Q: What is the target, and where does the binder sit on it?

A: It is the thiosulfate sulfurtransferase GlpE. A nanobody is modelled against a patch made of a helix end, a strand and neighbouring loops. The structures and binding effects described here may be plausible, but all are predictions rather than measurements.

Q: Here is the target: MTQHQPLLTPATDAGDRVAAGAFLVDDRSAGGRASAGAIPGATVTDREDLDAIFGSVAAPAVSLDTPIVVVCGSERGSGPVAEALAARGYTNVSHVEGGFPAWRDAGLPAEPGADAEGEPASSGPHEPVRQRA

And here is the starting nanobody: EVQLVESGGGLVQPGRSLTLSCAASGFTIRIYTSGWYRQAPGKQRELVAAIRGNLINYADSVKGRFTISRDNAKNSIYLQMNSLRPEDTALYYCAISKNLGGIATDPEDYDYWGQGTQVTVSS

In silico complex, binder last:
Amino acid sequence: MTQHQPLLTPATDAGDRVAAGAFLVDDRSAGGRASAGAIPGATVTDREDLDAIFGSVAAPAVSLDTPIVVVCGSERGSGPVAEALAARGYTNVSHVEGGFPAWRDAGLPAEPGADAEGEPASSGPHEPVRQRA
Amino acid sequence: EVQLVESGGGLVQPGRSLTLSCAASGFTIRIYTSGWYRQAPGKQRELVAAIRGNLINYADSVKGRFTISRDNAKNSIYLQMNSLRPEDTALYYCAISKNLGGIATDPEDYDYWGQGTQVTVSS
């Protein structure tokens, strides 16, 4: 019945949570990631696919106290996924104020997107997100 | 051009200690999972320890004896191995997973691997 309210944080706080071990979810569409840039290593999912990653409510695949950070194009997109995770019993869910643009502007890991043609430097030679499911 | 270079292996007597080091270059390890795996002859590669931020996981066989740590300023991972036993004899690998979905424990989730350093524990 009682669930924890997701926390909306600045991107720098989200970066610190991820550096401390938080589970990073990117719920942008494939087009959004291609155009604005992917986050290397983030788990890509959306509200309808959460069971594939997090398991069912009765059999969670991720411990319920695991910190989870959700990134979308903005908090409008990440909010529903953050709330869906909280409804499943996850007690430490946050999402990023300003979304992926704020994440990128804070200097956090991001691949160049198609829209970044004037910025040739890469933050690292990473493979795209690897599919394990 | 990511490279992981292990060092610190050697031949030691049972009950002694070794510290393994892994220097990463071409990749900043701070937010990702770093792991130590080992493989004895005729055995499958097995997790020894993994670290990601504040998350740490140890194999049951090494709990209380081994300690994983990292130094972000040196971009390096360490394994302190105390109270070594003959069954700890193996080739020890450093590995990095790019998966940010939790602490990686399955070797299939690891993207970069070192060449390994040999630890031999015998009289």

With residues numbered sequentially along each chain, not by an antibody scheme, how do the two meet?

A: In the binder's CDR1, R30 and I31 rest on the target helix, and Y32 hydrogen-bonds to the backbone of target P40. CDR2 meets the turn after the helix, while L100 in CDR3 lies against target V18, L24 and G41.

Q: What does L55S in the binder's CDR2 do?

A: It is predicted to impair binding. L55 rests against target G21, and the serine mutant has no reliable placement. Glycine leaves its backbone exposed, and a small polar side chain probably covers that surface less well than leucine.

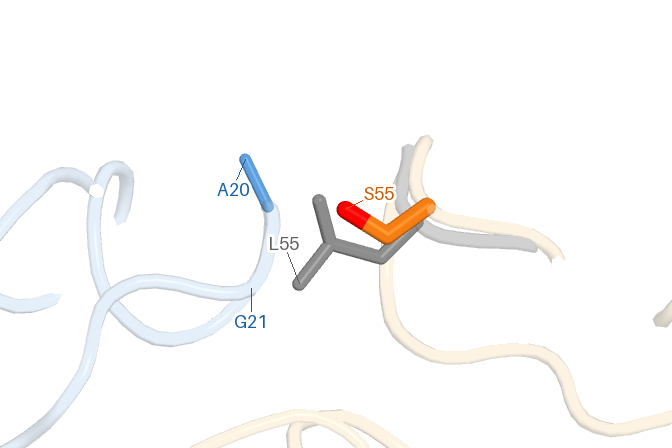
L55S is shown by target A20 and G21, with the old side chain gray, the new one orange and target residues blue. Each close-up shows one of several predicted models, with close polar atoms joined by dashes; the description keeps to bonds found in a majority of the models.

Q: And G53F, in the same loop?

A: The model has it impairing binding severely. G53 only grazes target A19, A20 and G21, and with phenylalanine no convincing complex emerges. The loop may pass too close to the target to fit a ring.

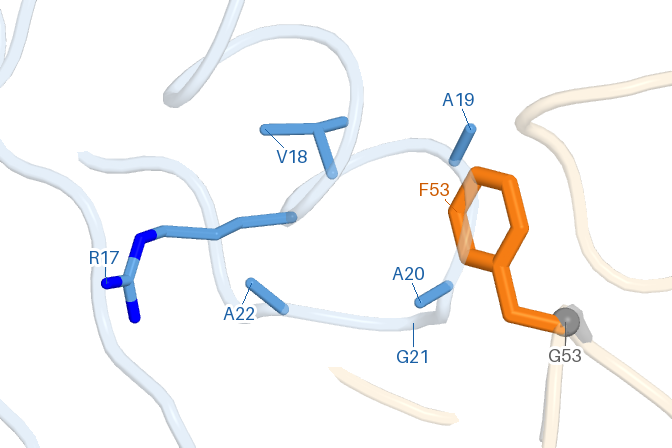
G53F is shown with target residues R17 through A22.

Q: What about K98M in CDR3?

A: This change is predicted to improve binding, and it enters the working design. Lysine merely brushes target P40 and G41, whereas methionine settles against P40. An uncharged, flexible side chain plausibly suits the nonpolar proline ring better.

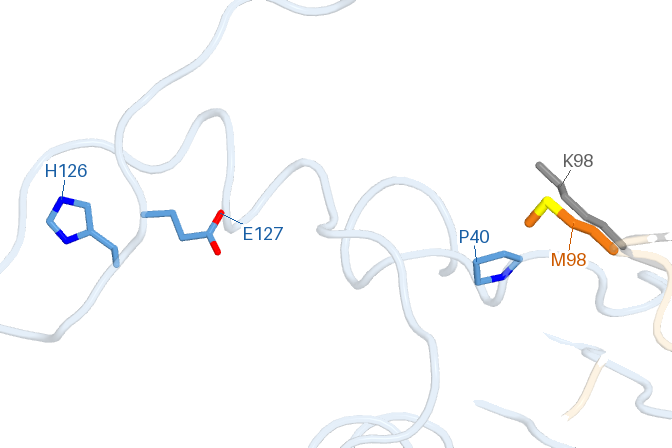
K98M is shown near target P40, H126 and E127.

Q: How does R52M in CDR2 fare?

A: It is expected to impair binding greatly. R52 hydrogen-bonds to the backbone of target V18, G21 and A22, and the mutant cannot be placed with confidence. Arginine suits the exposed carbonyls at a helix end, and methionine's inability to donate such bonds is the likely problem.

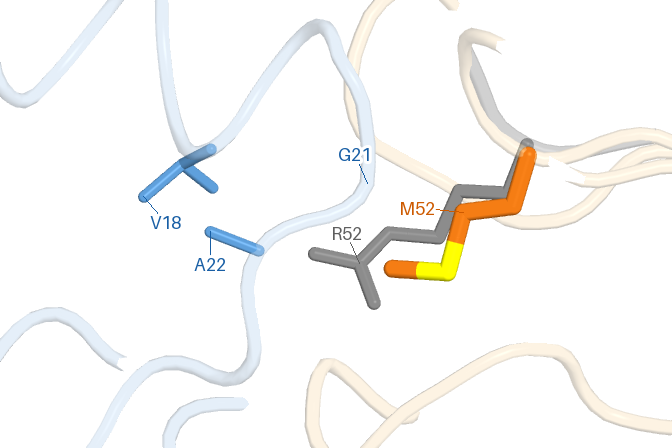
R52M is shown beside target V18, G21 and A22.

Q: What happens with L100P in CDR3?

A: Predicted binding is badly impaired. L100 nestles against target V18, L24, G41 and A42, and its backbone hydrogen-bonds to those of L24 and G41. With proline the binding mode is uncertain, perhaps because it lacks an amide hydrogen and restricts the loop's shape.

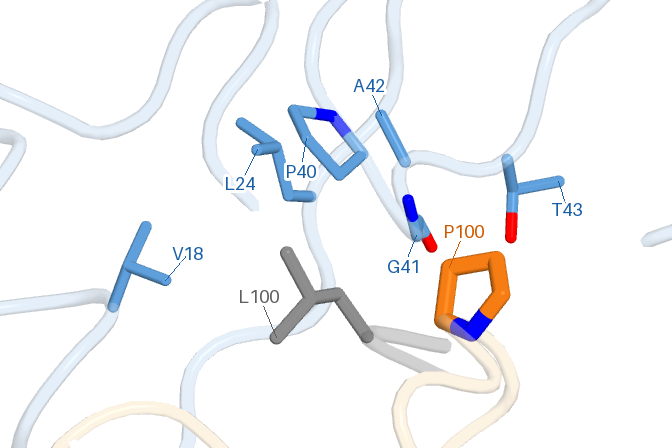
L100P is shown among target V18, L24 and P40 through T43.

Q: What if CDR2 carries R52W?

A: That is predicted to impair binding sharply, leaving no dependable pose. Tryptophan is large, but its rigid ring presumably cannot reproduce arginine's spread of hydrogen bonds to the target backbone.

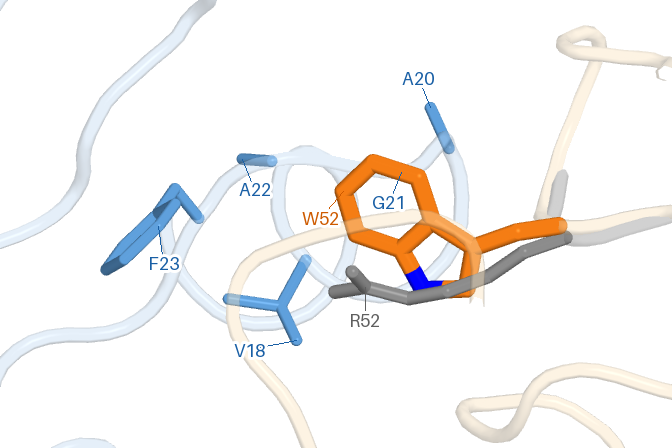
R52W is shown with target V18 and A20 through F23.

Q: And N54Y, nearby?

A: Predicted binding is essentially unchanged, so the working design keeps N54. Both residues make a backbone-to-backbone hydrogen bond with target A20, which may explain the tolerance. Tyrosine also leans on A20, to no evident benefit.

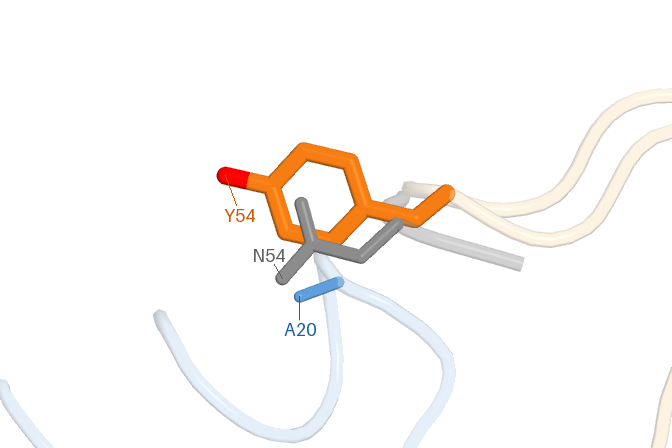
N54Y is shown next to target A20.

Q: What does Y32M do in CDR1?

A: The prediction is that it strongly impairs binding. Y32 hydrogen-bonds to the backbone of target P40, and the mutant's position is unresolved. Methionine has neither the hydroxyl nor the ring that holds it in place, and either could matter.

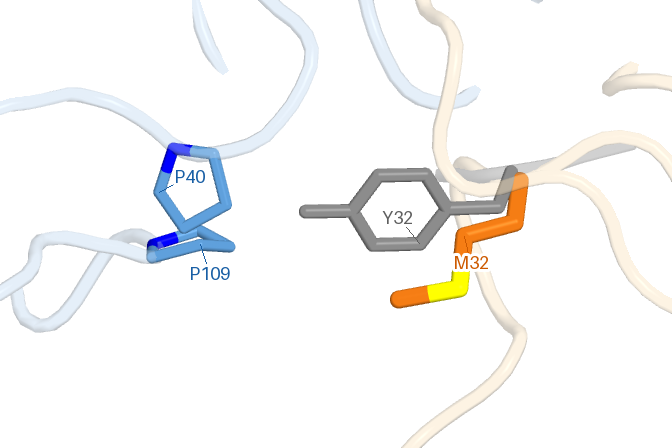
Y32M is shown by target P40 and P109.

Q: How about N57K/G102I, in CDR2 and CDR3?

A: Together they are predicted to improve binding, and both join K98M in the working design. G102 hardly reaches target F23, while isoleucine packs against it, a natural pairing of nonpolar groups. Binder position 57 has no persistent target contact before or after. The new packing is a plausible cause, but neither change is assessed alone.

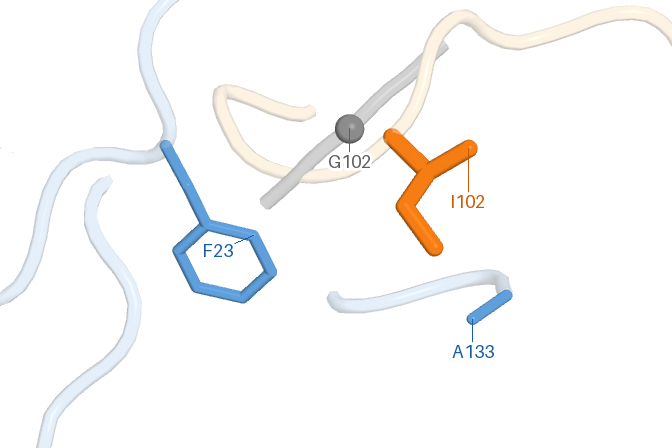
G102I is shown with target F23 and A133.

Q: What comes of G101N in CDR3?

A: Modelled binding is heavily impaired. Either residue only skims target F23, but the nanobody shifts. Binder L100 loses its backbone bonds to target L24 and G41, and binder L55 leaves target G21, although binder T28 gains contact with target P109. Glycine may permit a loop shape that keeps its neighbour seated.

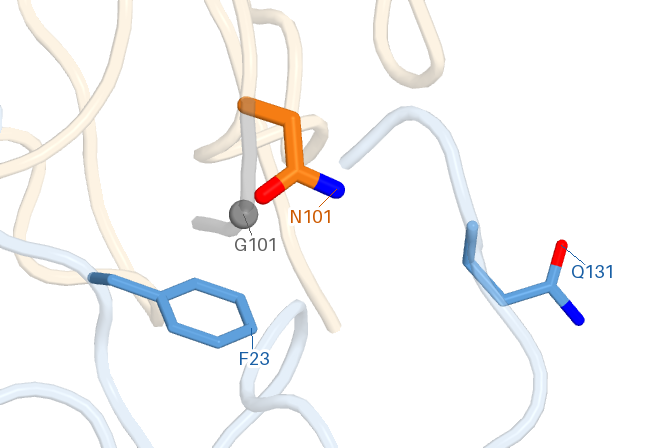
G101N is shown near target F23 and Q131.

Q: And L55S, on the present working design?

A: Here it is predicted to impair binding severely. Leucine again covers target G21, and serine again yields no trustworthy arrangement. The changes gained elsewhere apparently do not make this leucine dispensable.

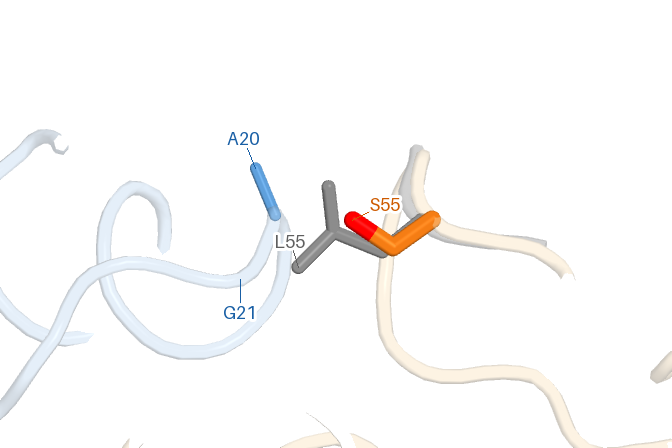
L55S is shown beside target A20 and G21.

Q: What about G53W in CDR2?

A: It greatly impairs computed binding. G53 now makes a backbone hydrogen bond with target A19, and the mutant finds no clear seat. As with phenylalanine, crowding at the helix end is a reasonable inference.

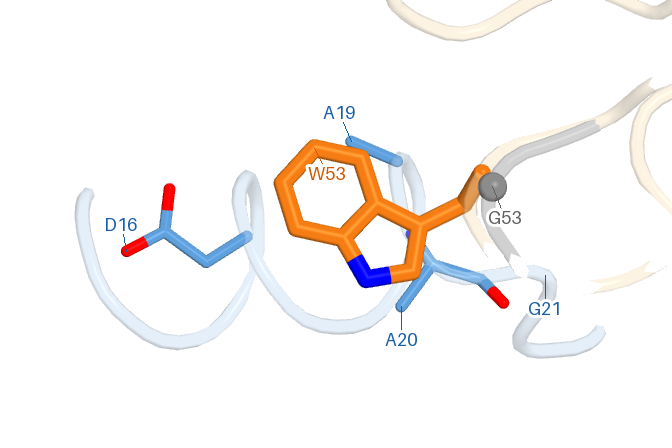
G53W is shown with target D16, A19, A20 and G21.

Q: How does Y32I/N54R, spanning CDR1 and CDR2, turn out?

A: The pair is expected to impair binding markedly, and no reliable complex results. In the working design, Y32 bonds to target P40 and rests on target P109, while N54 bonds to target A20. The earlier single mutants cast suspicion on losing Y32, but arginine's part cannot be separated.

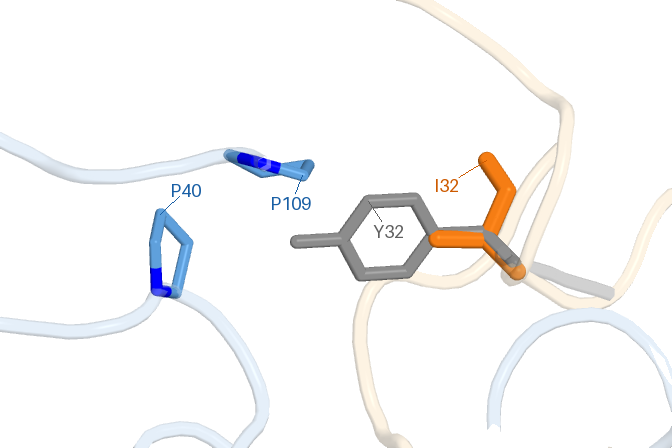
Y32I is shown near target P40 and P109.

Q: And R30W/I102F, in CDR1 and CDR3?

A: Binding is predicted to be greatly impaired. R30 at this stage forms a salt bridge with target D16 and lies on target A19, while I102 meets target F23. The mutant's placement is uncertain. Tryptophan removes the charge and phenylalanine may fit poorly, so either or both could be responsible.

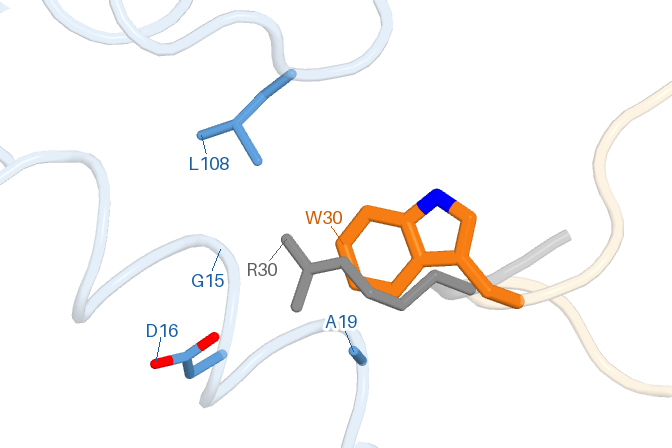
R30W is shown with target G15, D16, A19 and L108.

Q: What does I31M do in CDR1?

A: It is predicted to improve binding and joins the working design. Methionine keeps isoleucine's contacts with target V18, A19 and P109 and also reaches target G15 and W103. Its longer, unbranched chain seems to fill this nonpolar hollow better, although binder G53 loses its backbone bond to target A19.

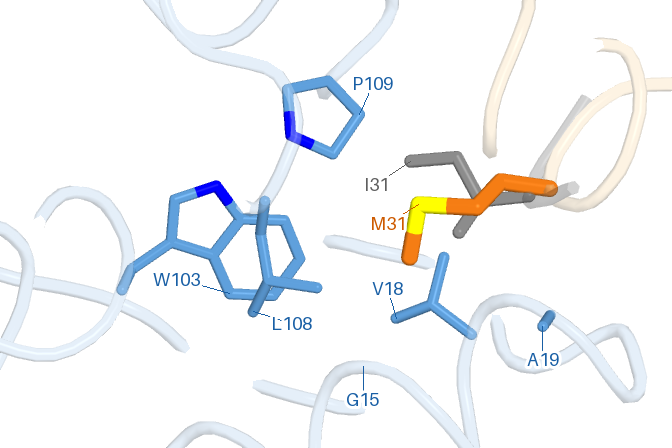
I31M is shown among target G15, V18, A19, W103, L108 and P109.

Q: Which design is best overall?

A: The one carrying I31M/N57K/K98M/G102I, which is predicted to bind far better than the start, with moderate confidence in its interface. Its sequence is: EVQLVESGGGLVQPGRSLTLSCAASGFTIRMYTSGWYRQAPGKQRELVAAIRGNLIKYADSVKGRFTISRDNAKNSIYLQMNSLRPEDTALYYCAISMNLGIIATDPEDYDYWGQGTQVTVSS

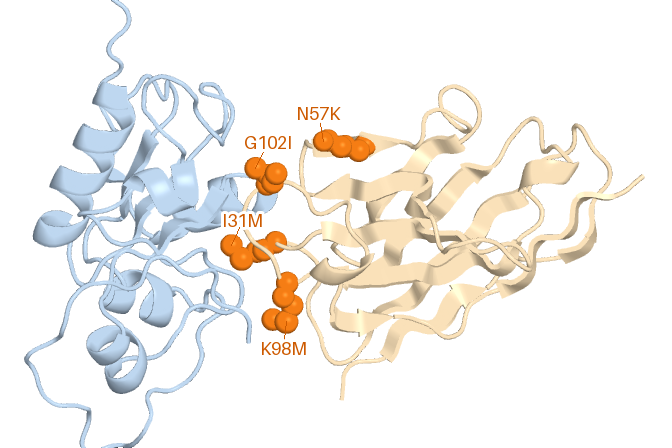
The whole final complex is shown with the target pale blue, the binder pale orange and the side chains that differ from the start as orange spheres.

Q: So what does this target want from a binder?

A: The predictions favor nonpolar packing around hydrogen bonds to the target's backbone. For packing, they favor methionine at binder position 31 to reach target W103, methionine at 98 on target P40, and leucine at 55 over target G21. Isoleucine at 102 against target F23 is supported only together with binder K57.

For hydrogen bonds, they favor keeping binder R52 at the helix end, binder Y32 by target P40, and binder L100 with its backbone paired to target L24 and G41. Binder R30 and D109 form modelled salt bridges with target D16 and R132, respectively, though neither bridge's contribution is isolated. Binder position 54 bonds through its backbone and tolerates tyrosine.

In the binder, they disfavor large rings at G53, asparagine at G101, proline at L100, serine at L55, and replacements for R52 or Y32 that cannot supply the same hydrogen bonds.